# Design review: a nanobody against Staphylococcus ComK

The target was the competence protein ComK from Staphylococcus.

Target sequence: MNISIRITSKTLPLQKKLAKRLLQINKKIPLFINETLILFPLKHHRAPIQIYVNAYYIIGIQSQSDATLIQFSNSKSLLVDEPYTFILKKWQESLLLCHLITHSYSAY

Starting nanobody, numbered sequentially along the chain: EVQLVESGGGTVQPGGSLRLSCEVSGTVSDRDLLGWDRQAPGKQRELVATISSSGSTNYADSVKGRFAISRDKDKNTVYLEMNNLKPEDTAVYYCDVLYLITGYNVRENSWGQGTQVTVSS

Backbone model:
Amino acid sequence: MNISIRITSKTLPLQKKLAKRLLQINKKIPLFINETLILFPLKHHRAPIQIYVNAYYIIGIQSQSDATLIQFSNSKSLLVDEPYTFILKKWQESLLLCHLITHSYSAY
Amino acid sequence: EVQLVESGGGTVQPGGSLRLSCEVSGTVSDRDLLGWDRQAPGKQRELVATISSSGSTNYADSVKGRFAISRDKDKNTVYLEMNNLKPEDTAVYYCDVLYLITGYNVRENSWGQGTQVTVSS
Repeated sequence: MNISIRITSKTLPLQKKLAKRLLQINKKIPLFINETLILFPLKHHRAPIQIYVNAYYIIGIQSQSDATLIQFSNSKSLLVDEPYTFILKKWQESLLLCHLITHSYSAY
Repeated sequence: EVQLVESGGGTVQPGGSLRLSCEVSGTVSDRDLLGWDRQAPGKQRELVATISSSGSTNYADSVKGRFAISRDKDKNTVYLEMNNLKPEDTAVYYCDVLYLITGYNVRENSWGQGTQVTVSS
């Protein structure tokens, strides 16, 4: 069960363009790979190594001053150096992206 | 690099109380969290409580109002006071460190070997 993945910033340009369009955002773009793999980045897109969090496994988040505790369904947790409001926003964007893709018939 | 030793487990009747202790050896950053997890036989491990270096606490819904986490920085020790214990609280309890992930450093949480808590008549 993968709760985070390190991916280079140059991967998946098609998924990035789709997410930008559907979410109407330009920075730190969540990626839909499949229904169990919806990834949002923690770092700027130009970072040479990116950390992605798989939103599919998130069951809760908690504020810890200027950091955030992310709880996953496999009983693992991550404490990340990002504000609670940022993590909440990315989690919500990831869930919305999944909903829009899986409940919308995409034109081929 | 961080070592965690749990103690204070035992067998109590329903409604009883126990106090768990966790001695922490090694360096824990002021931005890391300390906490308690538990795992009952055949169940997934569950995060029970966390405490920050500033004393901020969080609890699982199943233990709110009954359990209290606290920390003694001078003794480098974390406590879990468990009151009004129920059979459902029967589990091995683990002390853990939730490391702050900054930039490129990703680190799995550290856990001790655990202490058994049994609630039965």

Every structure described here, and every gain, loss or lack of change in binding, was computed rather than measured.

## CDR3 and neighbouring CDR1

The first variant carried Thr102Tyr in the binder's CDR3, where threonine had rested against target Asp81. With this replacement, affinity was predicted to decrease relative to the parent, meaning the best design so far. No reliable bound structure emerged, though the tyrosine ring may have been too bulky for the site.

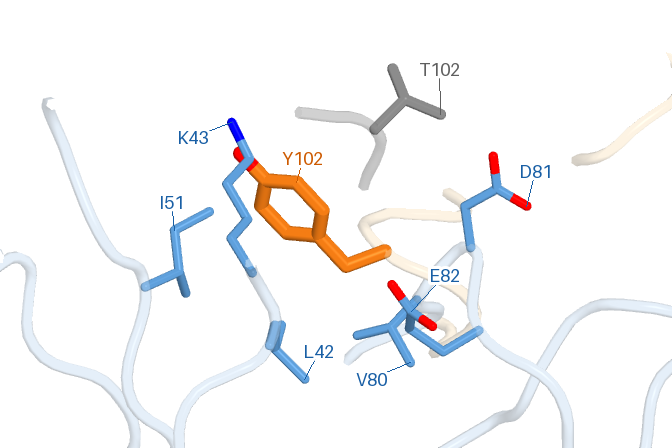
Thr102Tyr overlaid on the parent's pose near target Leu42, Val80 and Asp81, with the old side chain gray, the new one orange and target residues blue. Throughout, dashed lines are the polar contacts of just the one model drawn; some don't hold up in repeat predictions, and the text doesn't count them.

Arg31Ser replaced a CDR1 arginine that formed salt bridges with target Asp66 and Asp81. Computed binding strength was lower than for the parent. The variant could not be placed with confidence, and a short, neutral serine probably could not stand in for a long cation between two acidic loop residues.

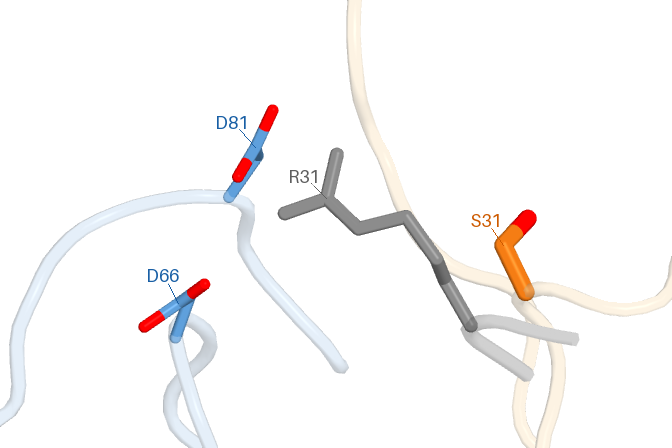
Arg31Ser beside target Asp66 and Asp81.

Tyr99Arg changed a CDR3 residue that only grazed target Leu79. Following the replacement, modelled binding was reduced. No dependable pose was found, and the faint original contact did not explain the loss.

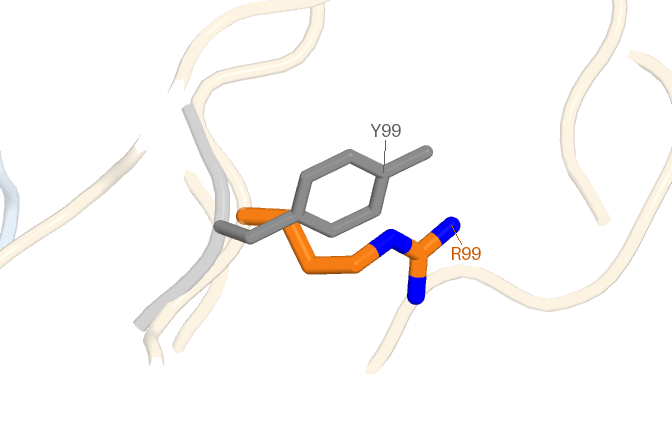
Tyr99Arg overlaid on the parent's pose, with no target residue near enough to draw.

Gly103Trp put a large side chain on a CDR3 position that had only brushed target Lys43 and Ile51. Predicted binding rose, and the variant became the parent. The tryptophan lay against target His44, Ala47 and Pro48, which suggested that its broad ring covered loop surface that glycine could not reach.

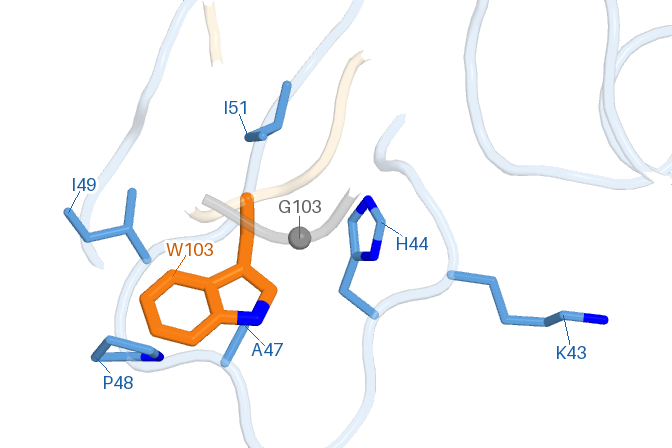
Gly103Trp with target Lys43, His44, Ala47, Pro48, Ile49 and Ile51.

Asp32Tyr altered a CDR1 aspartate in marginal contact with target Leu79. The variant was expected to bind far less avidly than the parent. Its placement was uncertain and the contacts offered little explanation, although the aspartate may have helped to shape the loop bearing binder Arg31.

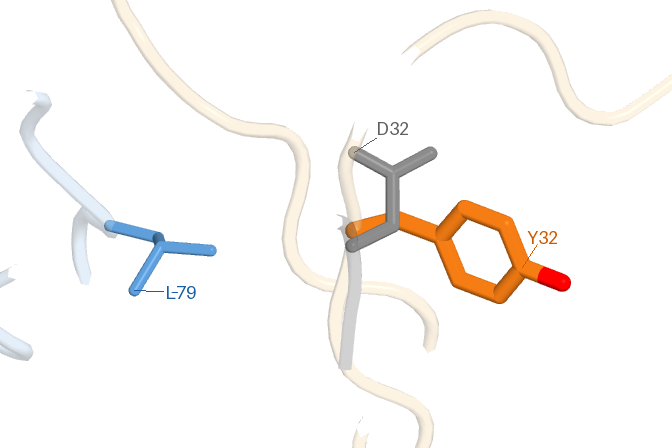
Asp32Tyr beside target Leu79.

Tyr104Arg replaced a CDR3 tyrosine that had touched target Arg6 and Ile49 in the starting design but had no consistent partner once Trp103 was present. The modelled grip was tighter than before, and Arg104 was carried forward with Trp103. The arginine made no lasting target contact either, so direct interactions did not account for the gain.

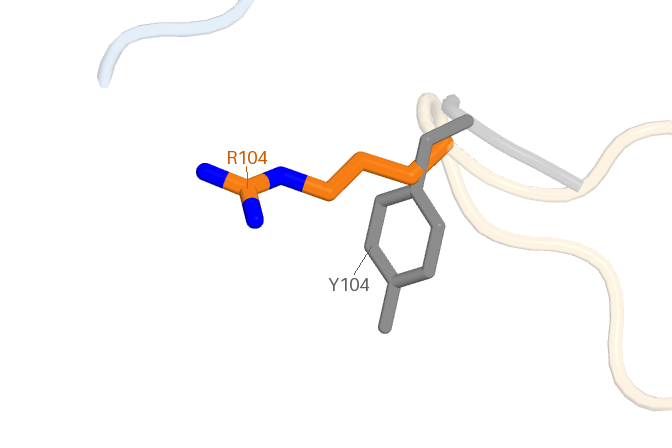
Tyr104Arg, with no target residue close enough to show.

Tyr99Gln exchanged the CDR3 ring at the fringe of target Leu79 for a neutral amide. With this change, affinity was predicted to fall sharply, and no trustworthy pose resulted. Since arginine had also fared poorly here, the tyrosine may have supported the conformation of CDR3 in a way that flexible polar side chains could not.

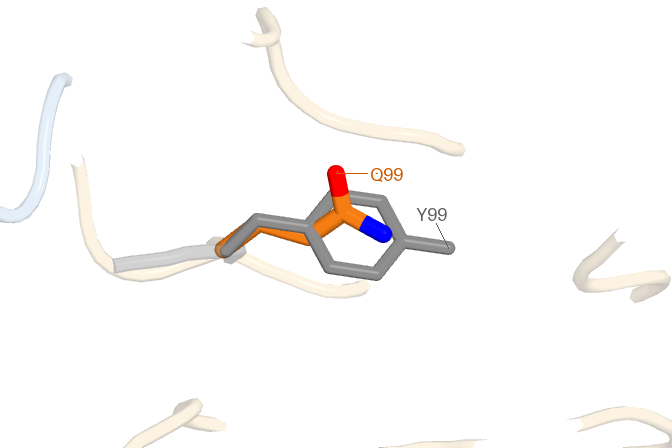
Tyr99Gln, with no target residue within drawing distance.

## Positions around target Leu79 and Asp81

Arg31Tyr/Tyr99Arg/Leu100Ile changed the arginine paired with target Asp66 and Asp81, the tyrosine skimming target Leu79, and a CDR3 leucine lying along target Leu79, Val80 and Asp81. Computed binding strength was far below the parent's. The complex was not confidently modelled. Loss of the salt bridges was a plausible cause, and Tyr99Arg had already been unfavorable alone, so little could be concluded about Ile100.

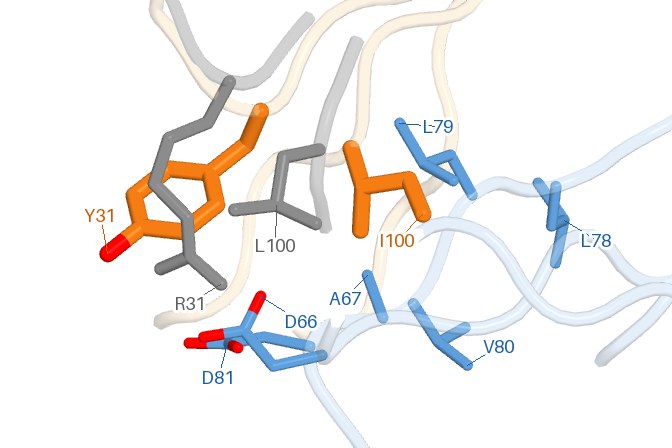
Leu100Ile and Arg31Tyr overlaid on the parent's pose near target Asp66, Leu79, Val80 and Asp81.

Leu33Arg/Leu98Ile/Thr102Ile involved CDR1 Leu33, which sat against target Gln64 and Leu79, and two CDR3 residues. Of these, Leu98 lightly touched target Leu69, Ser77 and Leu79, and Thr102 met target Asp81. After these replacements, predicted binding was greatly reduced, with no convincing pose. A charge beside target Leu79 may have been costly, but either isoleucine could also have contributed.

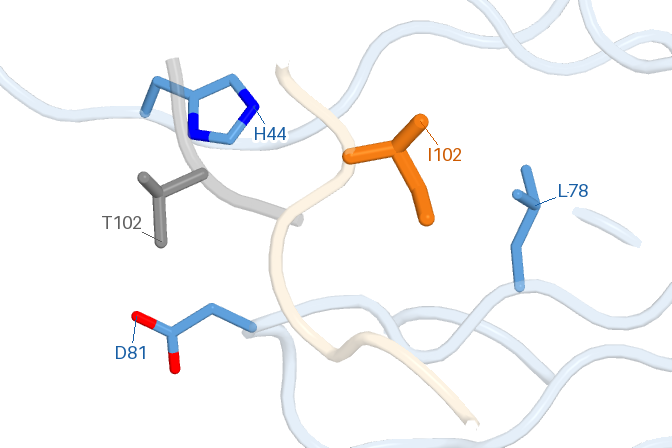
Thr102Ile overlaid on the parent's pose near target His44, Leu78 and Asp81.

Arg31Phe/Leu33Ile/Trp103Phe altered, respectively, the salt bridges to target Asp66 and Asp81, the contact with target Gln64 and Leu79, and the ring over target His44, Ala47 and Pro48. Modelled binding dropped steeply. No clear binding mode remained. Phenylalanine offered no charge at position 31 and less ring surface at 103, and either might have mattered.

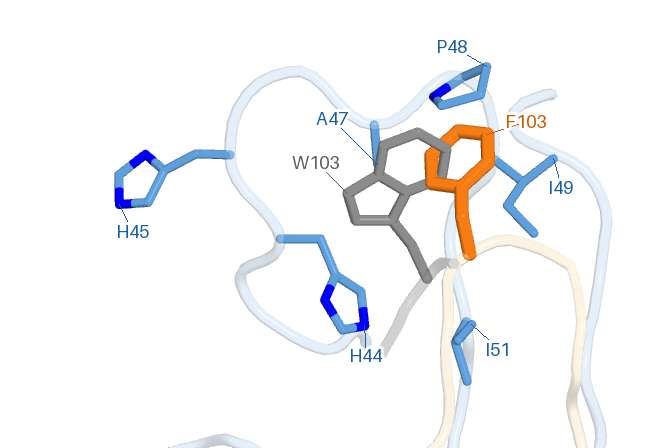
Trp103Phe overlaid on the parent's pose near target His44, Ala47, Pro48 and Ile49.

Leu100Met gave the CDR3 position along target Leu79, Val80 and Asp81 a longer, unbranched side chain. The variant was expected to bind about as well as the parent, which was retained. Methionine kept those contacts and added target Ala67. However, binder Ile101 lost its contact with target Val80 and its backbone hydrogen bond to target Asp81, and binder Thr102 also left that aspartate. The gain and the losses may have cancelled.

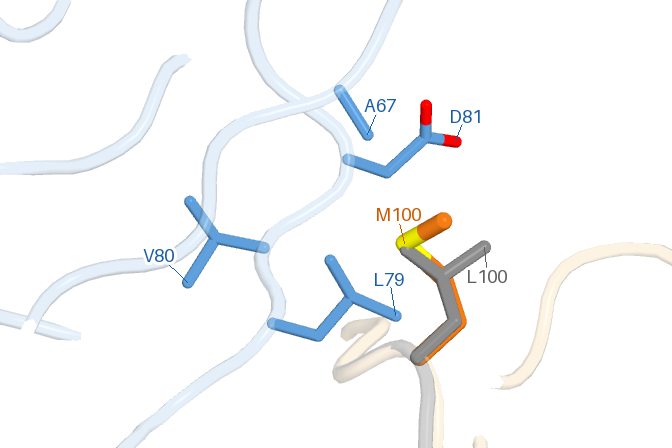
Leu100Met with target Ala67, Leu79, Val80 and Asp81.

Asp32Leu/Leu98Ile/Leu100Asn combined two peripheral positions, Asp32 near target Leu79 and Leu98 near target Leu69, Ser77 and Leu79, with the leucine seated on target Leu79 through Asp81. The predicted grip was much looser than before, and the pose was unresolved. Unlike methionine, polar asparagine was probably a poor match for this hydrophobic stretch, though its effect was not isolated.

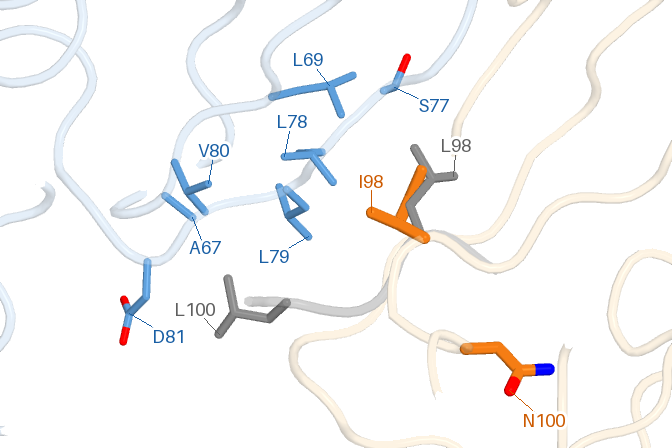
Leu100Asn and Leu98Ile overlaid on the parent's pose near target Leu69, Leu79, Val80 and Asp81.

Leu33Pro/Ile101Lys/Trp103Tyr changed the leucine against target Gln64 and Leu79, the tryptophan on the target's His44 loop, and CDR3 Ile101. That isoleucine had contacted target Leu79 and Val80 and made backbone-to-backbone hydrogen bonds with target Leu79 and Asp81. With all three replaced, affinity was predicted to decrease greatly. No reliable structure showed why, but proline could have distorted CDR1, and lysine would have brought a charge to a nonpolar surface.

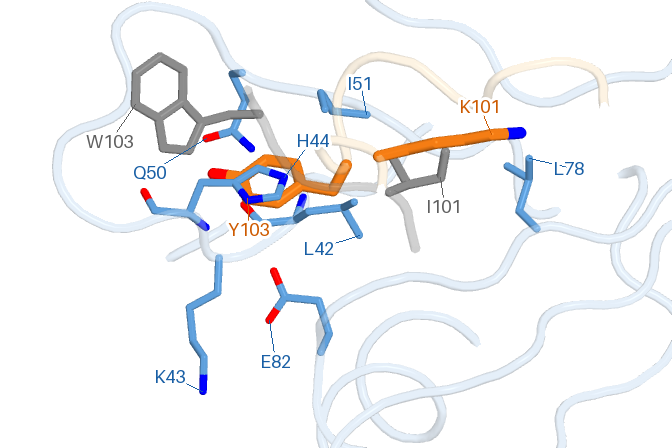
Trp103Tyr and Ile101Lys overlaid on the parent's pose near target Leu42, His44, Ile51 and Leu78.

## The Gln64 side of the target and the CDR3 contacts

Leu33Phe/Tyr99Leu/Val106Lys replaced the leucine touching target Gln64 and Leu79, the tyrosine at the edge of target Leu79, and a CDR3 valine against target Arg6. Computed binding strength was much lower than the parent's, with no confident placement. Lys106 may have been repelled by target Arg6, and losing Tyr99 had been unfavorable before, so the result did not rule out a ring at position 33.

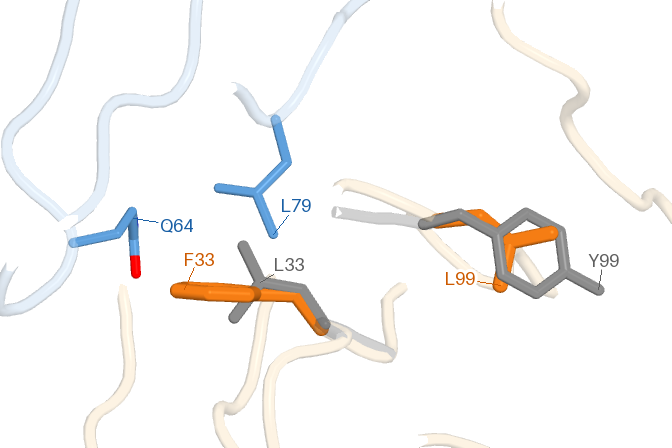
Leu33Phe and Tyr99Leu overlaid on the parent's pose near target Gln64 and Leu79.

Arg31Asn/Asn58Thr/Ile101Val changed the partner of target Asp66 and Asp81, a CDR2 asparagine just reaching target Gln62 and Gln64, and the isoleucine running along target Leu79 through Asp81. Following these replacements, modelled binding was severely reduced. The new contacts could not be established, but removal of Arg31 was the likeliest cause, given the earlier result with serine alone.

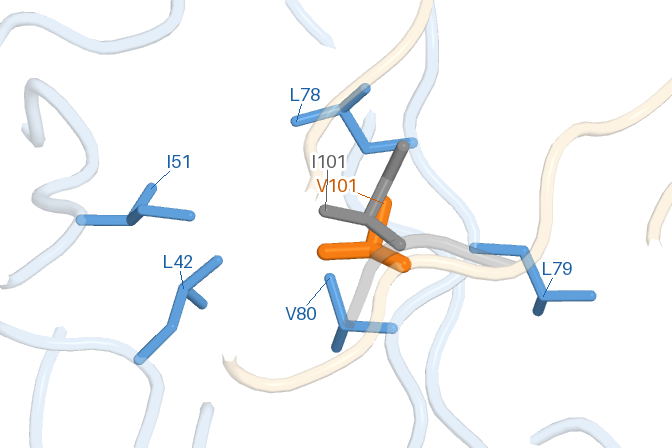
Ile101Val with target Leu42, Ile51, Leu78, Leu79 and Val80.

Leu33Tyr/Ile101Val/Ser110Gln altered the leucine on target Gln64 and Leu79, the same isoleucine along target Leu79 through Asp81, and a CDR3 serine with no persistent target contact. Predicted binding rose sharply, and all three replacements passed into the parent.

Tyr33 kept the leucine's contacts and added a hydrogen bond to the backbone of target Gln64. Val101 lay against target Leu78 and Val80, retaining the backbone bond to target Leu79 but not the one to Asp81, while Gln110 found no steady partner. The binder also shifted. Its framework Leu47 met target Leu69, and its CDR2 Thr50 packed against and hydrogen-bonded to target Gln64. In exchange, binder Arg45 lost its backbone hydrogen bond to target Ser75, and binder Thr102 parted from target Asp81.

The added bonds around target Gln64 plausibly favored the new pose, but no single replacement could be credited. Valine at 101 had now appeared in both a large loss and a large gain, which showed how little a combined variant can reveal about one of its parts.

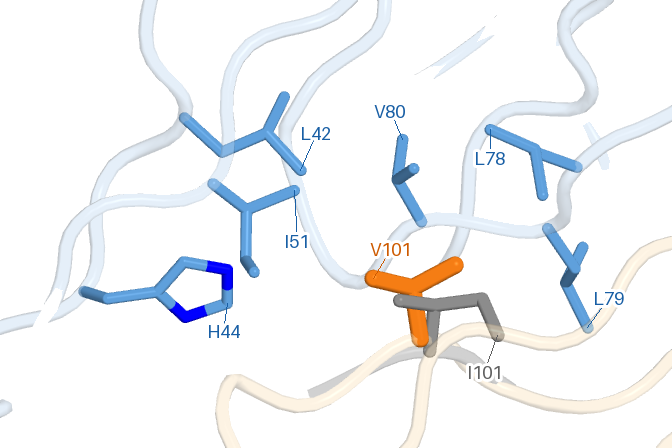
Ile101Val with target Leu42, His44, Ile51, Leu78, Leu79 and Val80.

## Contacts with target Asp81 and Leu69

Arg31Trp replaced the CDR1 arginine, whose only salt bridge in this parent was with target Asp81. The variant was expected to bind much less avidly than the parent, and it gave no credible pose. A large ring apparently could not substitute for the charge pair, in keeping with every other variant that removed Arg31.

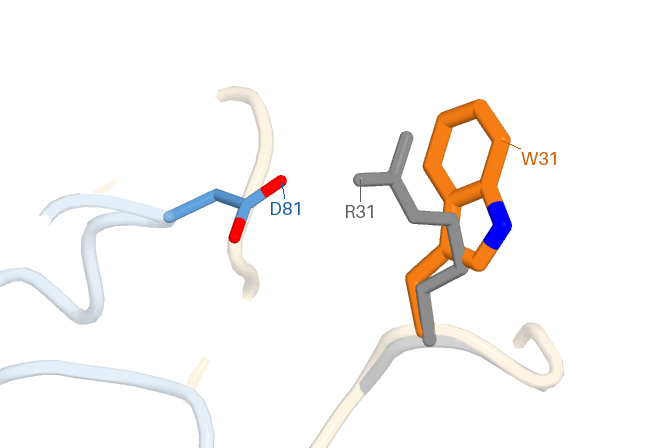
Arg31Trp overlaid on the parent's pose beside target Asp81.

Leu98Glu changed a CDR3 leucine that now nestled against target Leu69 and Leu79. The computed grip was far looser than before. No bound arrangement was well supported. Burying a carboxylate between two leucines would probably have stripped away its water without supplying a polar partner.

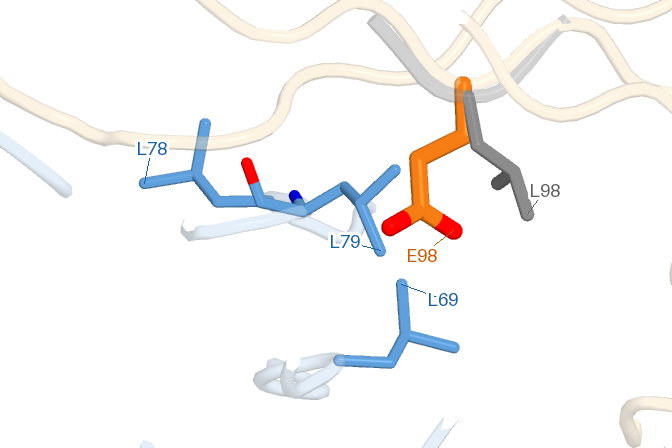
Leu98Glu overlaid on the parent's pose near target Leu69, Leu78 and Leu79.

## The interface as a whole

The best design carried Leu33Tyr/Ile101Val/Gly103Trp/Tyr104Arg/Ser110Gln. It was predicted to bind far better than the starting nanobody, although its interface was modelled with only moderate confidence.

Final sequence: EVQLVESGGGTVQPGGSLRLSCEVSGTVSDRDYLGWDRQAPGKQRELVATISSSGSTNYADSVKGRFAISRDKDKNTVYLEMNNLKPEDTAVYYCDVLYLVTWRNVRENQWGQGTQVTVSS

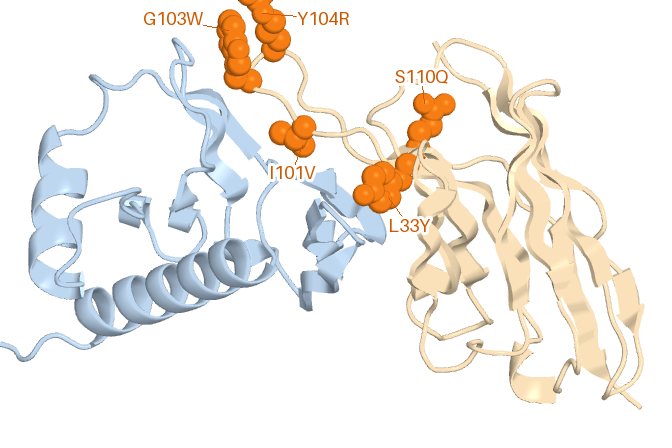
The final complex, with the target pale blue, the binder pale orange and side chains that differ from the start as orange spheres.

The predictions favored a CDR3 that paired with the target's strand, through backbone hydrogen bonds from binder Val101 to target Leu79 and from binder Asn109 to target Ser77. The side chains over the strand's hydrophobic residues were best kept nonpolar: leucine at 98 against target Leu69 and Leu79, leucine or methionine at 100, and valine or isoleucine at 101.

Around that core, the models preferred arginine at binder position 31 for target Asp81, and tryptophan at 103, which ended up covering target Ala47, Pro48 and Ile49. Tyrosine at 33, hydrogen-bonded to target Gln64 alongside binder Thr50, was favored as part of a combination. Binder Arg104, Asp32 and Tyr99 also seemed worth keeping despite little or no direct contact.

The predictions argued against removing the charge at binder position 31, placing tyrosine at 102, or putting an acid at 98. Less directly, because the evidence came from combined replacements, they also discouraged charged or small polar side chains at 33, 100 and 101, proline at 33, smaller rings at 103, and lysine at 106.